The binder covered a largely helical surface of a response regulator aspartate phosphatase from the Bacillus cereus group. Tyrosines, leucines and phenylalanines made up much of this patch, with polar and charged side chains scattered among them.

Target sequence: MHVPVKENEQVTKLLNNWYQAMLQEQVLKATNLKQEIDEKINKIKEIQDEQYQEQNLLLYYSLLDFRYKALTDSLSIAKNSFDIVESYNASSDEFLSYYYYFFKAVHATLTTNYNEASEYYEKANSFK

Starting binder sequence: SSSSSAEAAALEKLSRTVAEFRESVLEEIRRLADDGASPELLFPPAVMHRWLEEIERILERRQREAARQ

Predicted starting complex, target first:
């Protein structure tokens, strides 16, 4: 079962709007968009087809979701943002491993684990 | 203290690492754009680059605070 191409284009437009709202620090707008975006992302995850376009879309979502949690000063910063990337088994795909270790590096930086952060950036570079 | 000195060293190393990583992401964005990549391939590295810009600002602030110790 496949996600229709038109639906993926709709999700991309929502993600772009979400990114712009976050760049402008429009927290209420970003929160409203997140609710709609999460519903559509969950539908895509239920279908689970390893098409290249869906993988890149879920990665884009994960990066924006991490940014959103940082913007809203969530107590669960980064905790749930890794879920999508972790479910793709980062070790089997050098592309996803690169982004996975980038997330780990940023999280370690924000939590003042500077030696670990440096190691995660080095690890990410080994996959590019 | 020696603990504070070790943290300052780790912070300095991380700051250099982040700057180098951000430059490599910017180079990848330029390469993709030069190759005519579709816009959706540019979105993830563009978000990473913006993240890294913010991280650099955070690290610069933390380095200044550590230097006052």
């Amino acid at each position: 079962m496949h996600v229709p191409v038109k639906e993926n284009e709709q999700v991309t437009k929502l993600l772009n709007n979400w990114y712009q709202a976050m760049l402008q620090e429009q927290v209420l707008k970003a929160t409203n968009l997140k609710q709609e975006i999460d519903e559509k992302i969950n539908k895509i995850k239920e279908i689970q087809d390893e098409q290249y376009q869906e993988q890149n879309l879920l990665l884009y979502y994960s990066l924006l979701d991490f940014r959103y949690k940082a913007l809203t000063d969530s107590l669960s910063i980064a905790k749930n943002s890794f879920d999508i990337v972790e479910s793709y088994n980062a070790s089997s795909d050098e592309f996803l491993s690169y982004y996975y270790y980038f997330f780990k590096a940023v999280h370690a930086t924000l939590t003042t684990n500077y030696n670990e952060a440096s190691e995660y950036y080095e690890k990410a570079n080994s996959f590019k | 203290s020696s603990s504070s000195s070790a943290e300052a060293a780790a912070l300095e190393k991380l700051s250099r690492t982040v700057a180098e990583f951000r430059e490599s992401v910017l180079e990848e964005i330029r390469r993709l754009a030069d190759d005519g990549a579709s816009p959706e391939l540019l979105f993830p590295p563009a978000v990473m680059h913006r993240w890294l810009e913010e991280i650099e600002r955070i690290l610069e602030r933390r380095q200044r605070e550590a230097a006052r110790q």

Nothing was tested at the bench: all structures and effects on binding were a model's predictions.

The 69-residue minibinder lay against the target with two helices. The first covered target Tyr114, Tyr121 and their neighbours, while the second ran from target Tyr60 past Phe102 and Arg67 to Thr109. Each candidate was made by mutating the template, meaning the best binder up to that point.

## Candidate 1: E40L+E54D

In the binder's second helix, Glu40 made a backbone hydrogen bond to target Asn56, and Glu54 grazed target Arg67. The candidate scored above the starting design and became the template. Leu40 rested against target Gln53, and Asp54 formed a salt bridge with Arg67. Added nonpolar contact or a better placed charge could have been responsible.

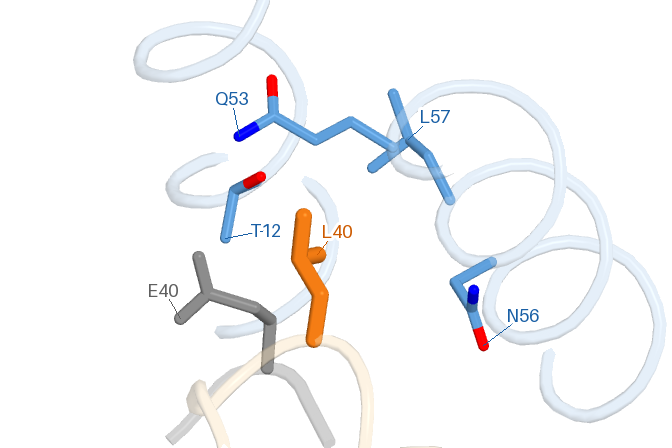
E40L beside target Thr12, Gln53, Asn56 and Leu57, with the old side chain gray, the new one orange and target residues blue. Throughout, dashed lines are the polar contacts of just the one model drawn; only those that persist from model to model count as bonds in the text.

## Candidate 2: V47A+D54E

Val47, in the second helix, nestled among target Tyr19, Tyr60, Leu63 and Leu64, while Asp54 paired with target Arg67. Predicted affinity decreased, and the template stayed. Ala47 only brushed Tyr19, whereas Glu54 kept the salt bridge. The likelier cause was therefore the removal of valine's methyl groups from a hydrophobic patch.

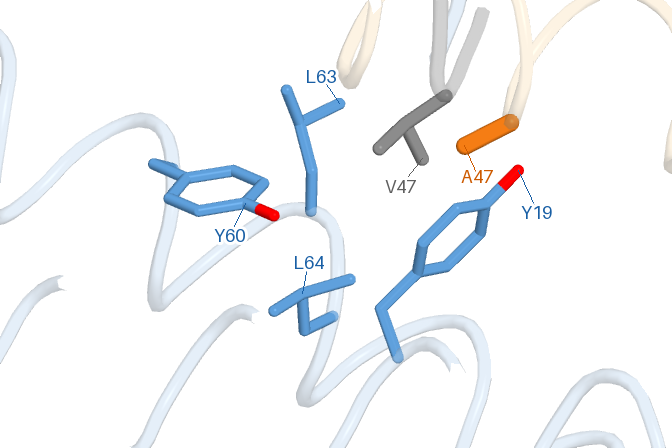
V47A among target Tyr19, Tyr60, Leu63 and Leu64.

## Candidate 3: E28D+F43M

Glu28, in the first helix, skimmed target Tyr98 and Lys128; Phe43, in the second, lay against target Thr12 and Tyr60. The candidate scored about level with the template and was not kept. Asp28 made a salt bridge with Lys128, and Met43 reached target Tyr19 while retaining Tyr60. These contacts may simply have offset the loss of the aromatic ring.

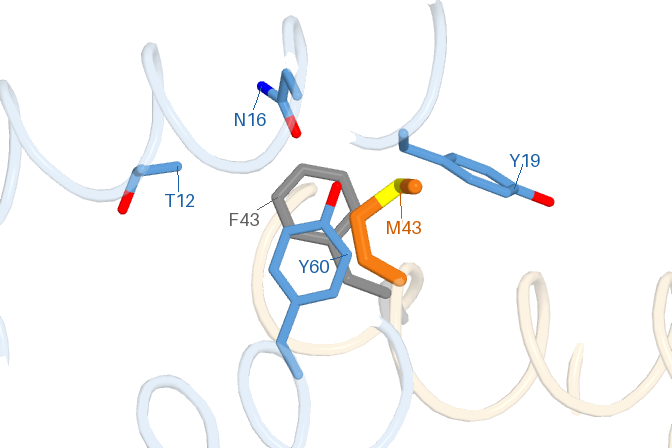
F43M with target Thr12, Asn16, Tyr19 and Tyr60.

## Candidate 4: K13T+L14R

On the first helix, Lys13 formed a salt bridge with target Glu122, and Leu14 sat among target Thr109, Tyr114, Ala117, Ser118 and Tyr121. The predicted loss was large, and both mutations were dropped. The binder could not be placed reliably, leaving its new contacts unknown. Forcing a long, charged arginine into leucine's snug site was plausibly costly, as removing the lysine's charge may have been.

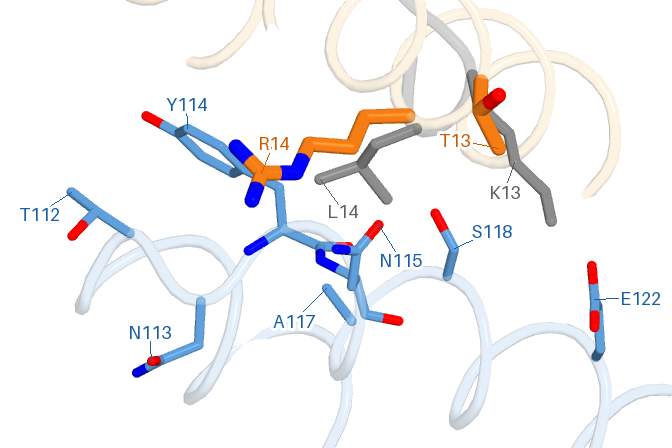
K13T+L14R laid onto the template's pose, near target Tyr114, Ala117, Ser118 and Glu122.

## Candidate 5: W51E+R62N

Trp51, midway along the second helix, contacted target Phe66, Arg67, Ala70, Phe102, Val106 and Leu110. Binder Arg62 hydrogen-bonded to target Tyr114 and the Thr109 backbone. The modelled interaction got weaker, so the template stood. Glu51 took over the salt bridge to Arg67 from binder Asp54, and Asn62 kept only the Tyr114 bond. Exchanging one ion pair for another probably did little to replace tryptophan's broad nonpolar surface.

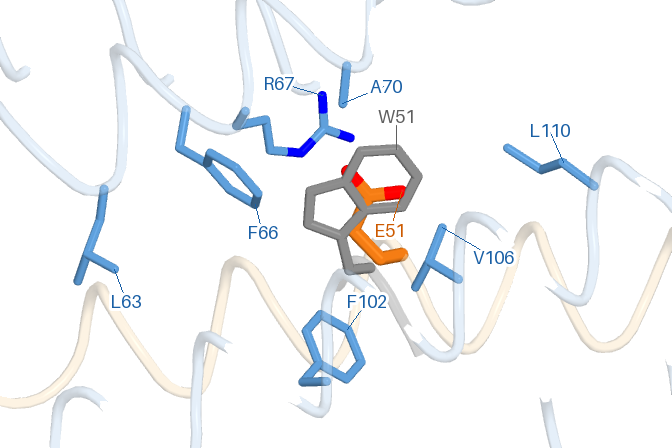
W51E amid target Phe66, Arg67, Ala70, Phe102, Val106 and Leu110.

## Candidate 6: I58A+R62A

Late in the second helix, Ile58 had marginal contact with target Leu110, and Arg62 bonded to target Thr109 and Tyr114. Predicted affinity was essentially unchanged, and the template was retained. Ala58 had no lasting partner, and Ala62 scarcely reached Tyr114. The arginine's hydrogen bonds apparently added little, perhaps because water can satisfy such groups equally well.

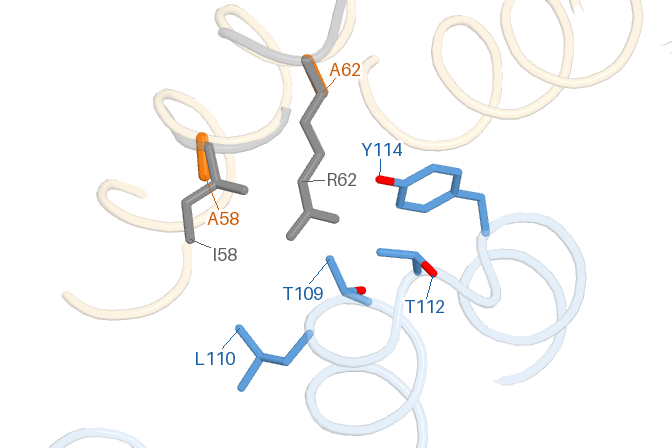
I58A+R62A near target Thr109, Leu110, Thr112 and Tyr114.

## Candidate 7: L40H+L41Y

At the start of the second helix, Leu40 touched target Gln53, and Leu41 touched target Tyr52. This pair scored below the template and was set aside. His40 made only glancing contact with target Asn56, while Tyr41 met both Tyr52 and Asn56. The more polar histidine may have given up useful packing, though the tyrosine's effect was not isolated.

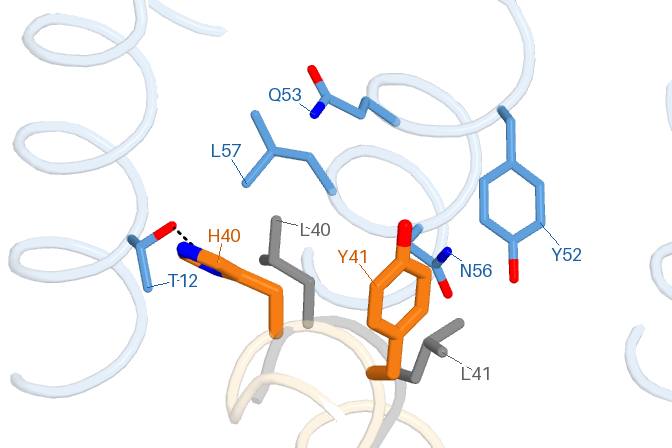
L40H+L41Y beside target Tyr52, Gln53, Asn56 and Leu57.

## Candidate 8: I55Y+R62I

Ile55, in the second helix, leaned on target Thr109 and Leu110, near the bonds from binder Arg62 to target Thr109 and Tyr114. The mutations were predicted to weaken binding greatly and were discarded. No dependable arrangement of the complex emerged. Since Arg62 had seemed dispensable, crowding by the larger tyrosine was a reasonable suspect, although isoleucine at 62 need not behave like alanine.

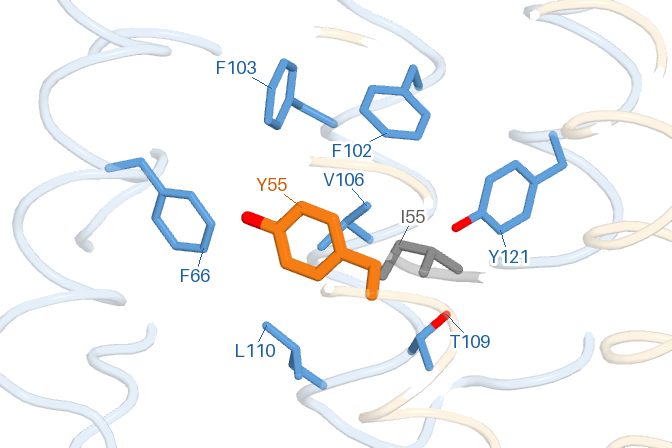
I55Y with target Phe102, Val106, Thr109, Leu110 and Tyr121.

## Candidate 9: L11S+F21L

In the first helix, Leu11 contacted target Tyr114, and Phe21 spanned target Tyr98, Phe102, Tyr121, Ala124 and Asn125. A predicted loss left the template in place. Ser11 still touched Tyr114, but Leu21 retained only Tyr121. Leucine probably lacked the reach and flat face needed for this aromatic site.

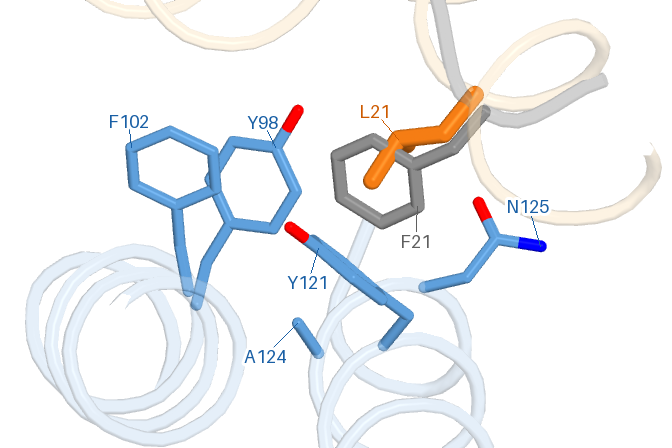
F21L among target Tyr98, Phe102, Tyr121, Ala124 and Asn125.

## Candidate 10: E7I+F43D

Glu7, early in the first helix, lay against target Tyr114, and binder Phe43 against target Thr12 and Tyr60. Predicted affinity decreased, and neither mutation was kept. Ile7 hardly met Tyr114, and Asp43 made no persistent contact with the target. A short, charged side chain was presumably a poor cover for the Tyr60 ring.

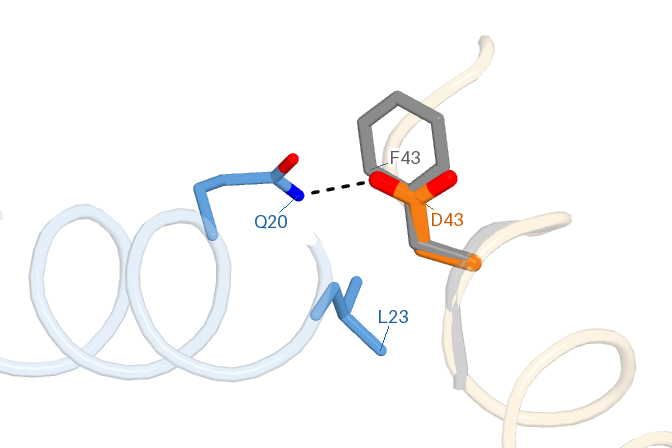
F43D near target Gln20 and Leu23, with the old binder laid onto the new pose.

## Candidate 11: L52F+D54S

Leu52, in the second helix, fitted against target Phe102 and Tyr121, while Asp54 paired with target Arg67. The candidate scored far below the template and was rejected. Phe52 kept only Phe102, and Ser54 merely grazed target Leu75. The whole binder shifted, taking its Phe43 and Pro44 off target Tyr60. The bulkier ring may have pushed it out of position, with the lost salt bridge possibly contributing.

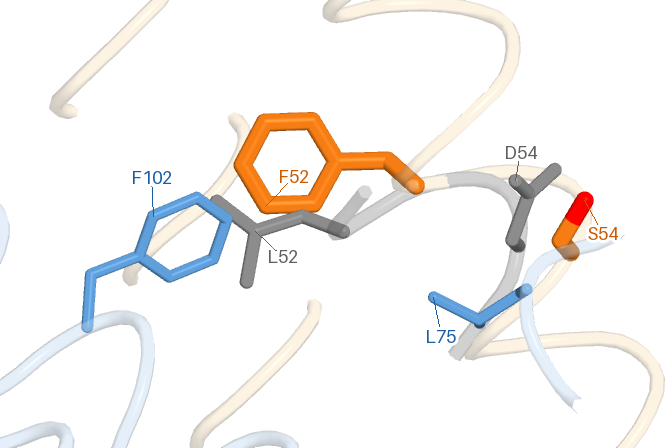
L52F+D54S near target Leu75 and Phe102, with the old binder laid onto the new pose.

## Candidate 12: P44I+H49F

Within the second helix, Pro44 contacted target Leu59, Tyr60 and Tyr99, whereas His49 had no regular partner on the target. The modelled interaction got stronger, making this the new template. Ile44 kept proline's partners, and Phe49 stayed off the interface. Binder Leu40 gained contact with target Tyr60, although binder Trp51 and Ile55 lost some packing. The contacts did not clearly explain the gain. Replacing proline, which lacks a backbone amide hydrogen, may have steadied the helix, but Phe49 could also have helped indirectly.

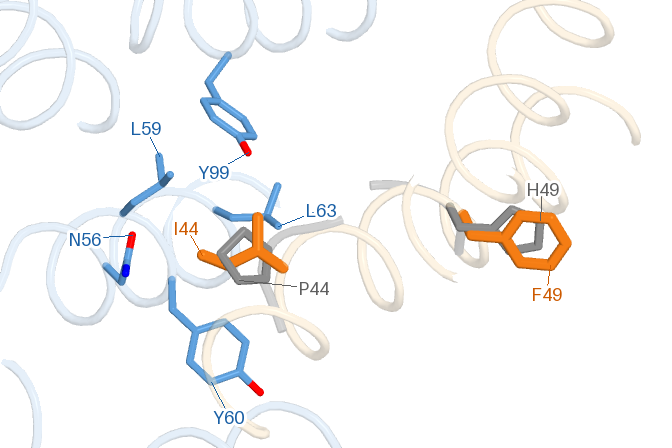
P44I+H49F with target Asn56, Leu59, Tyr60, Leu63 and Tyr99.

## Candidate 13: I44M+R62Q

Binder Ile44 sat against target Leu59, Tyr60 and Tyr99, and Arg62 still bonded to target Thr109 and Tyr114. Predicted affinity decreased sharply, so the template held. Met44 touched the same residues, and Gln62 kept the Tyr114 bond but lost the one to Thr109. Binder Leu40 moved from target Asn56, Leu57 and Tyr60 to Gln53. Flexible methionine may have seated this end of the helix less well than branched isoleucine, though the size of the loss was hard to explain.

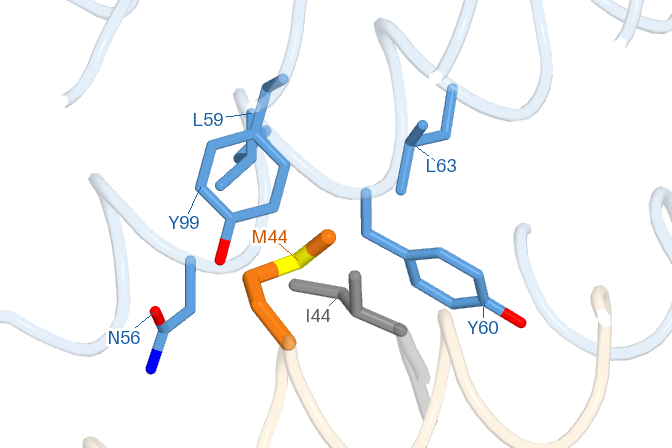
I44M among target Asn56, Leu59, Tyr60, Leu63 and Tyr99.

## Candidate 14: M48F+R62F

Met48, in the second helix, reached between target Leu63, Tyr98, Tyr99 and Phe102; Arg62 engaged target Thr109 and Tyr114. The result was a large predicted loss, and the candidate was dropped. Its placement was too uncertain to read contacts from. A rigid ring may not have fitted where methionine could bend, although Phe62 could also have interfered.

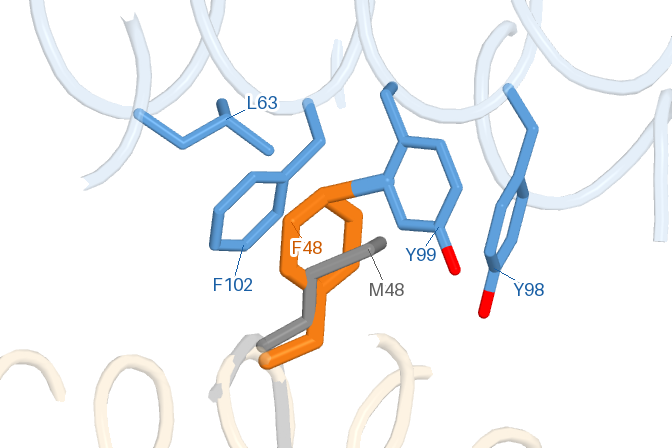
M48F amid target Leu63, Tyr98, Tyr99 and Phe102.

## Candidate 15: E28D+F43M

The mutations of candidate 3 returned on a template now carrying P44I+H49F. Binder Glu28 lightly touched target Tyr98, Tyr99 and Lys128, and Phe43 contacted target Thr12, Asn16 and Tyr60. The pair was predicted to strengthen binding and entered the template. As before, Asp28 formed a salt bridge with Lys128, and Met43 lay against target Tyr19 and Tyr60. Perhaps the neighbouring Ile44 now positioned the methionine more favorably. A neutral pair can thus be worth retrying once its surroundings change.

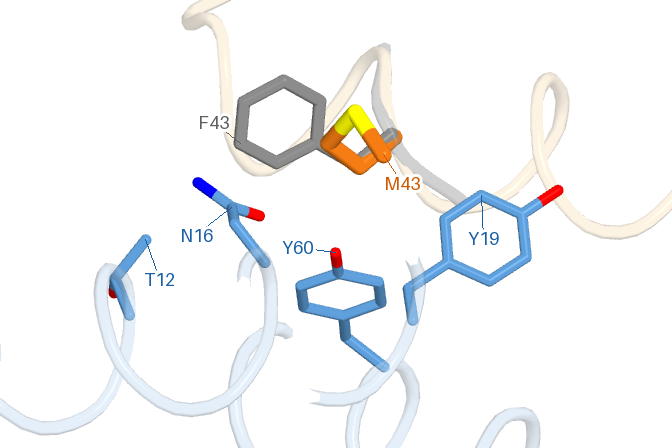
F43M beside target Thr12, Asn16, Tyr19 and Tyr60.

## Candidate 16: L40E+V47P

Binder Leu40 covered target Asn56, Leu57 and Tyr60, and Val47 met target Tyr19, Tyr60 and Leu64. The candidate scored below the template and went no further. Glu40 lost consistent contact with the target, Pro47 touched target Tyr19 and Leu63, and binder Met43 slipped off Tyr19. Both the loss of leucine's packing and a proline inside the helix could have contributed.

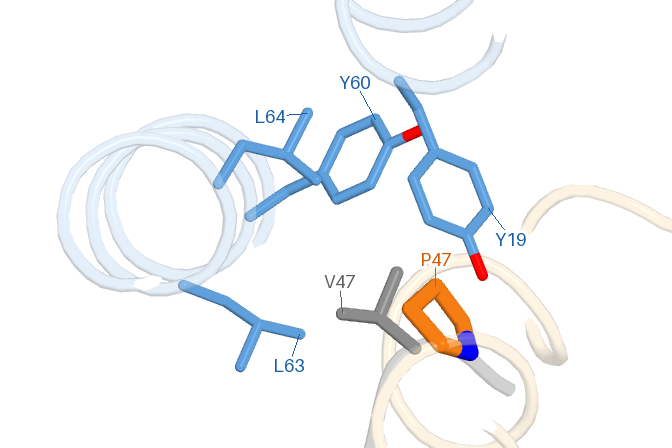
V47P among target Tyr19, Tyr60, Leu63 and Leu64.

## Candidate 17: L14N+F21L

Binder Leu14 and Phe21 shared target Tyr121, the former also reaching target Thr109, Tyr114, Ala117 and Ser118, the latter target Tyr98, Phe102, Ala124 and Asn125. The modelled interaction got weaker, and the template was unchanged. Asn14 hydrogen-bonded to the target backbone at Tyr114 and Ser118 but covered less of the site, while Leu21 kept only Asn125. The new polar bonds apparently could not repay the lost hydrophobic contact.

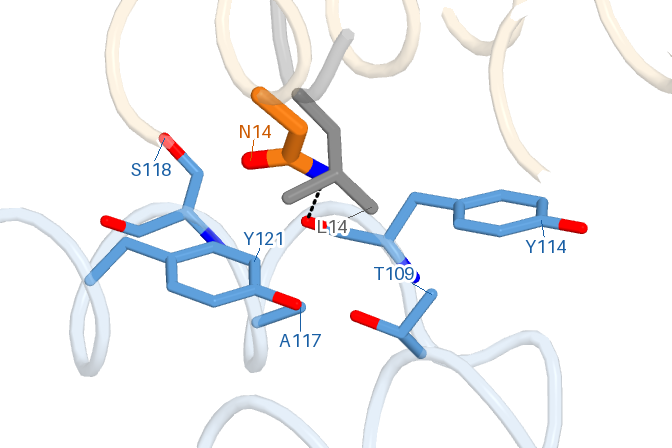
L14N with target Thr109, Tyr114, Ala117, Ser118 and Tyr121.

## Candidate 18: F21V+R62M

Binder Phe21 occupied its site beside target Tyr98, Phe102 and Tyr121, and Arg62 bonded to target Thr109 and Tyr114. Predicted affinity decreased steeply, and the mutations were not adopted. Val21 reached only Tyr121, and Met62 touched Tyr114 without either hydrogen bond. Together with both F21L candidates, this suggested that position 21 needed a large side chain, though it was never mutated alone.

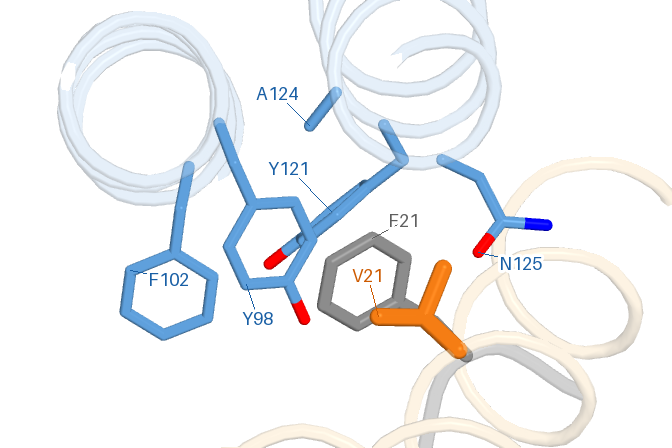
F21V among target Tyr98, Phe102, Tyr121, Ala124 and Asn125.

## What the predictions favored

The best design was candidate 15, which carried E28D+E40L+F43M+P44I+H49F+E54D and scored far above the starting binder.

Final sequence: SSSSSAEAAALEKLSRTVAEFRESVLEDIRRLADDGASPLLLMIPAVMFRWLEDIERILERRQREAARQ

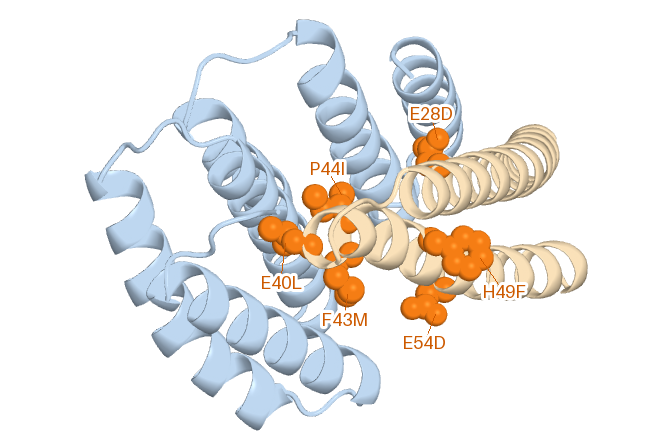
The whole final complex, with the target pale blue, the binder pale orange and side chains that differ from the start as orange spheres.

The predictions favored a binder with closely fitted hydrophobic side chains on both helices, although paired mutations left each position's role an inference. On the first helix, that meant leucine at 14 and a large aromatic residue at 21, both against target Tyr121. On the second, it meant leucine at 40 and branched nonpolar residues at 44 and 47 around target Tyr60, followed by flexible Met48, broad Trp51 and medium-sized aliphatic residues at 52 and 55. Aspartates at 28 and 54 complemented target Lys128 and Arg67, though Asp28 and Met43 brought a predicted gain only after P44I+H49F.

The predictions disfavored shrinking binder positions 21, 47 or 51, placing polar or charged groups at 14, 40, 43 or 51, introducing aromatic rings at 48, 52 or 55, and putting proline within the second helix. Binder Arg62 could give way to alanine with little predicted effect, but every other replacement there came in a candidate that scored lower, so none of those could be assumed harmless.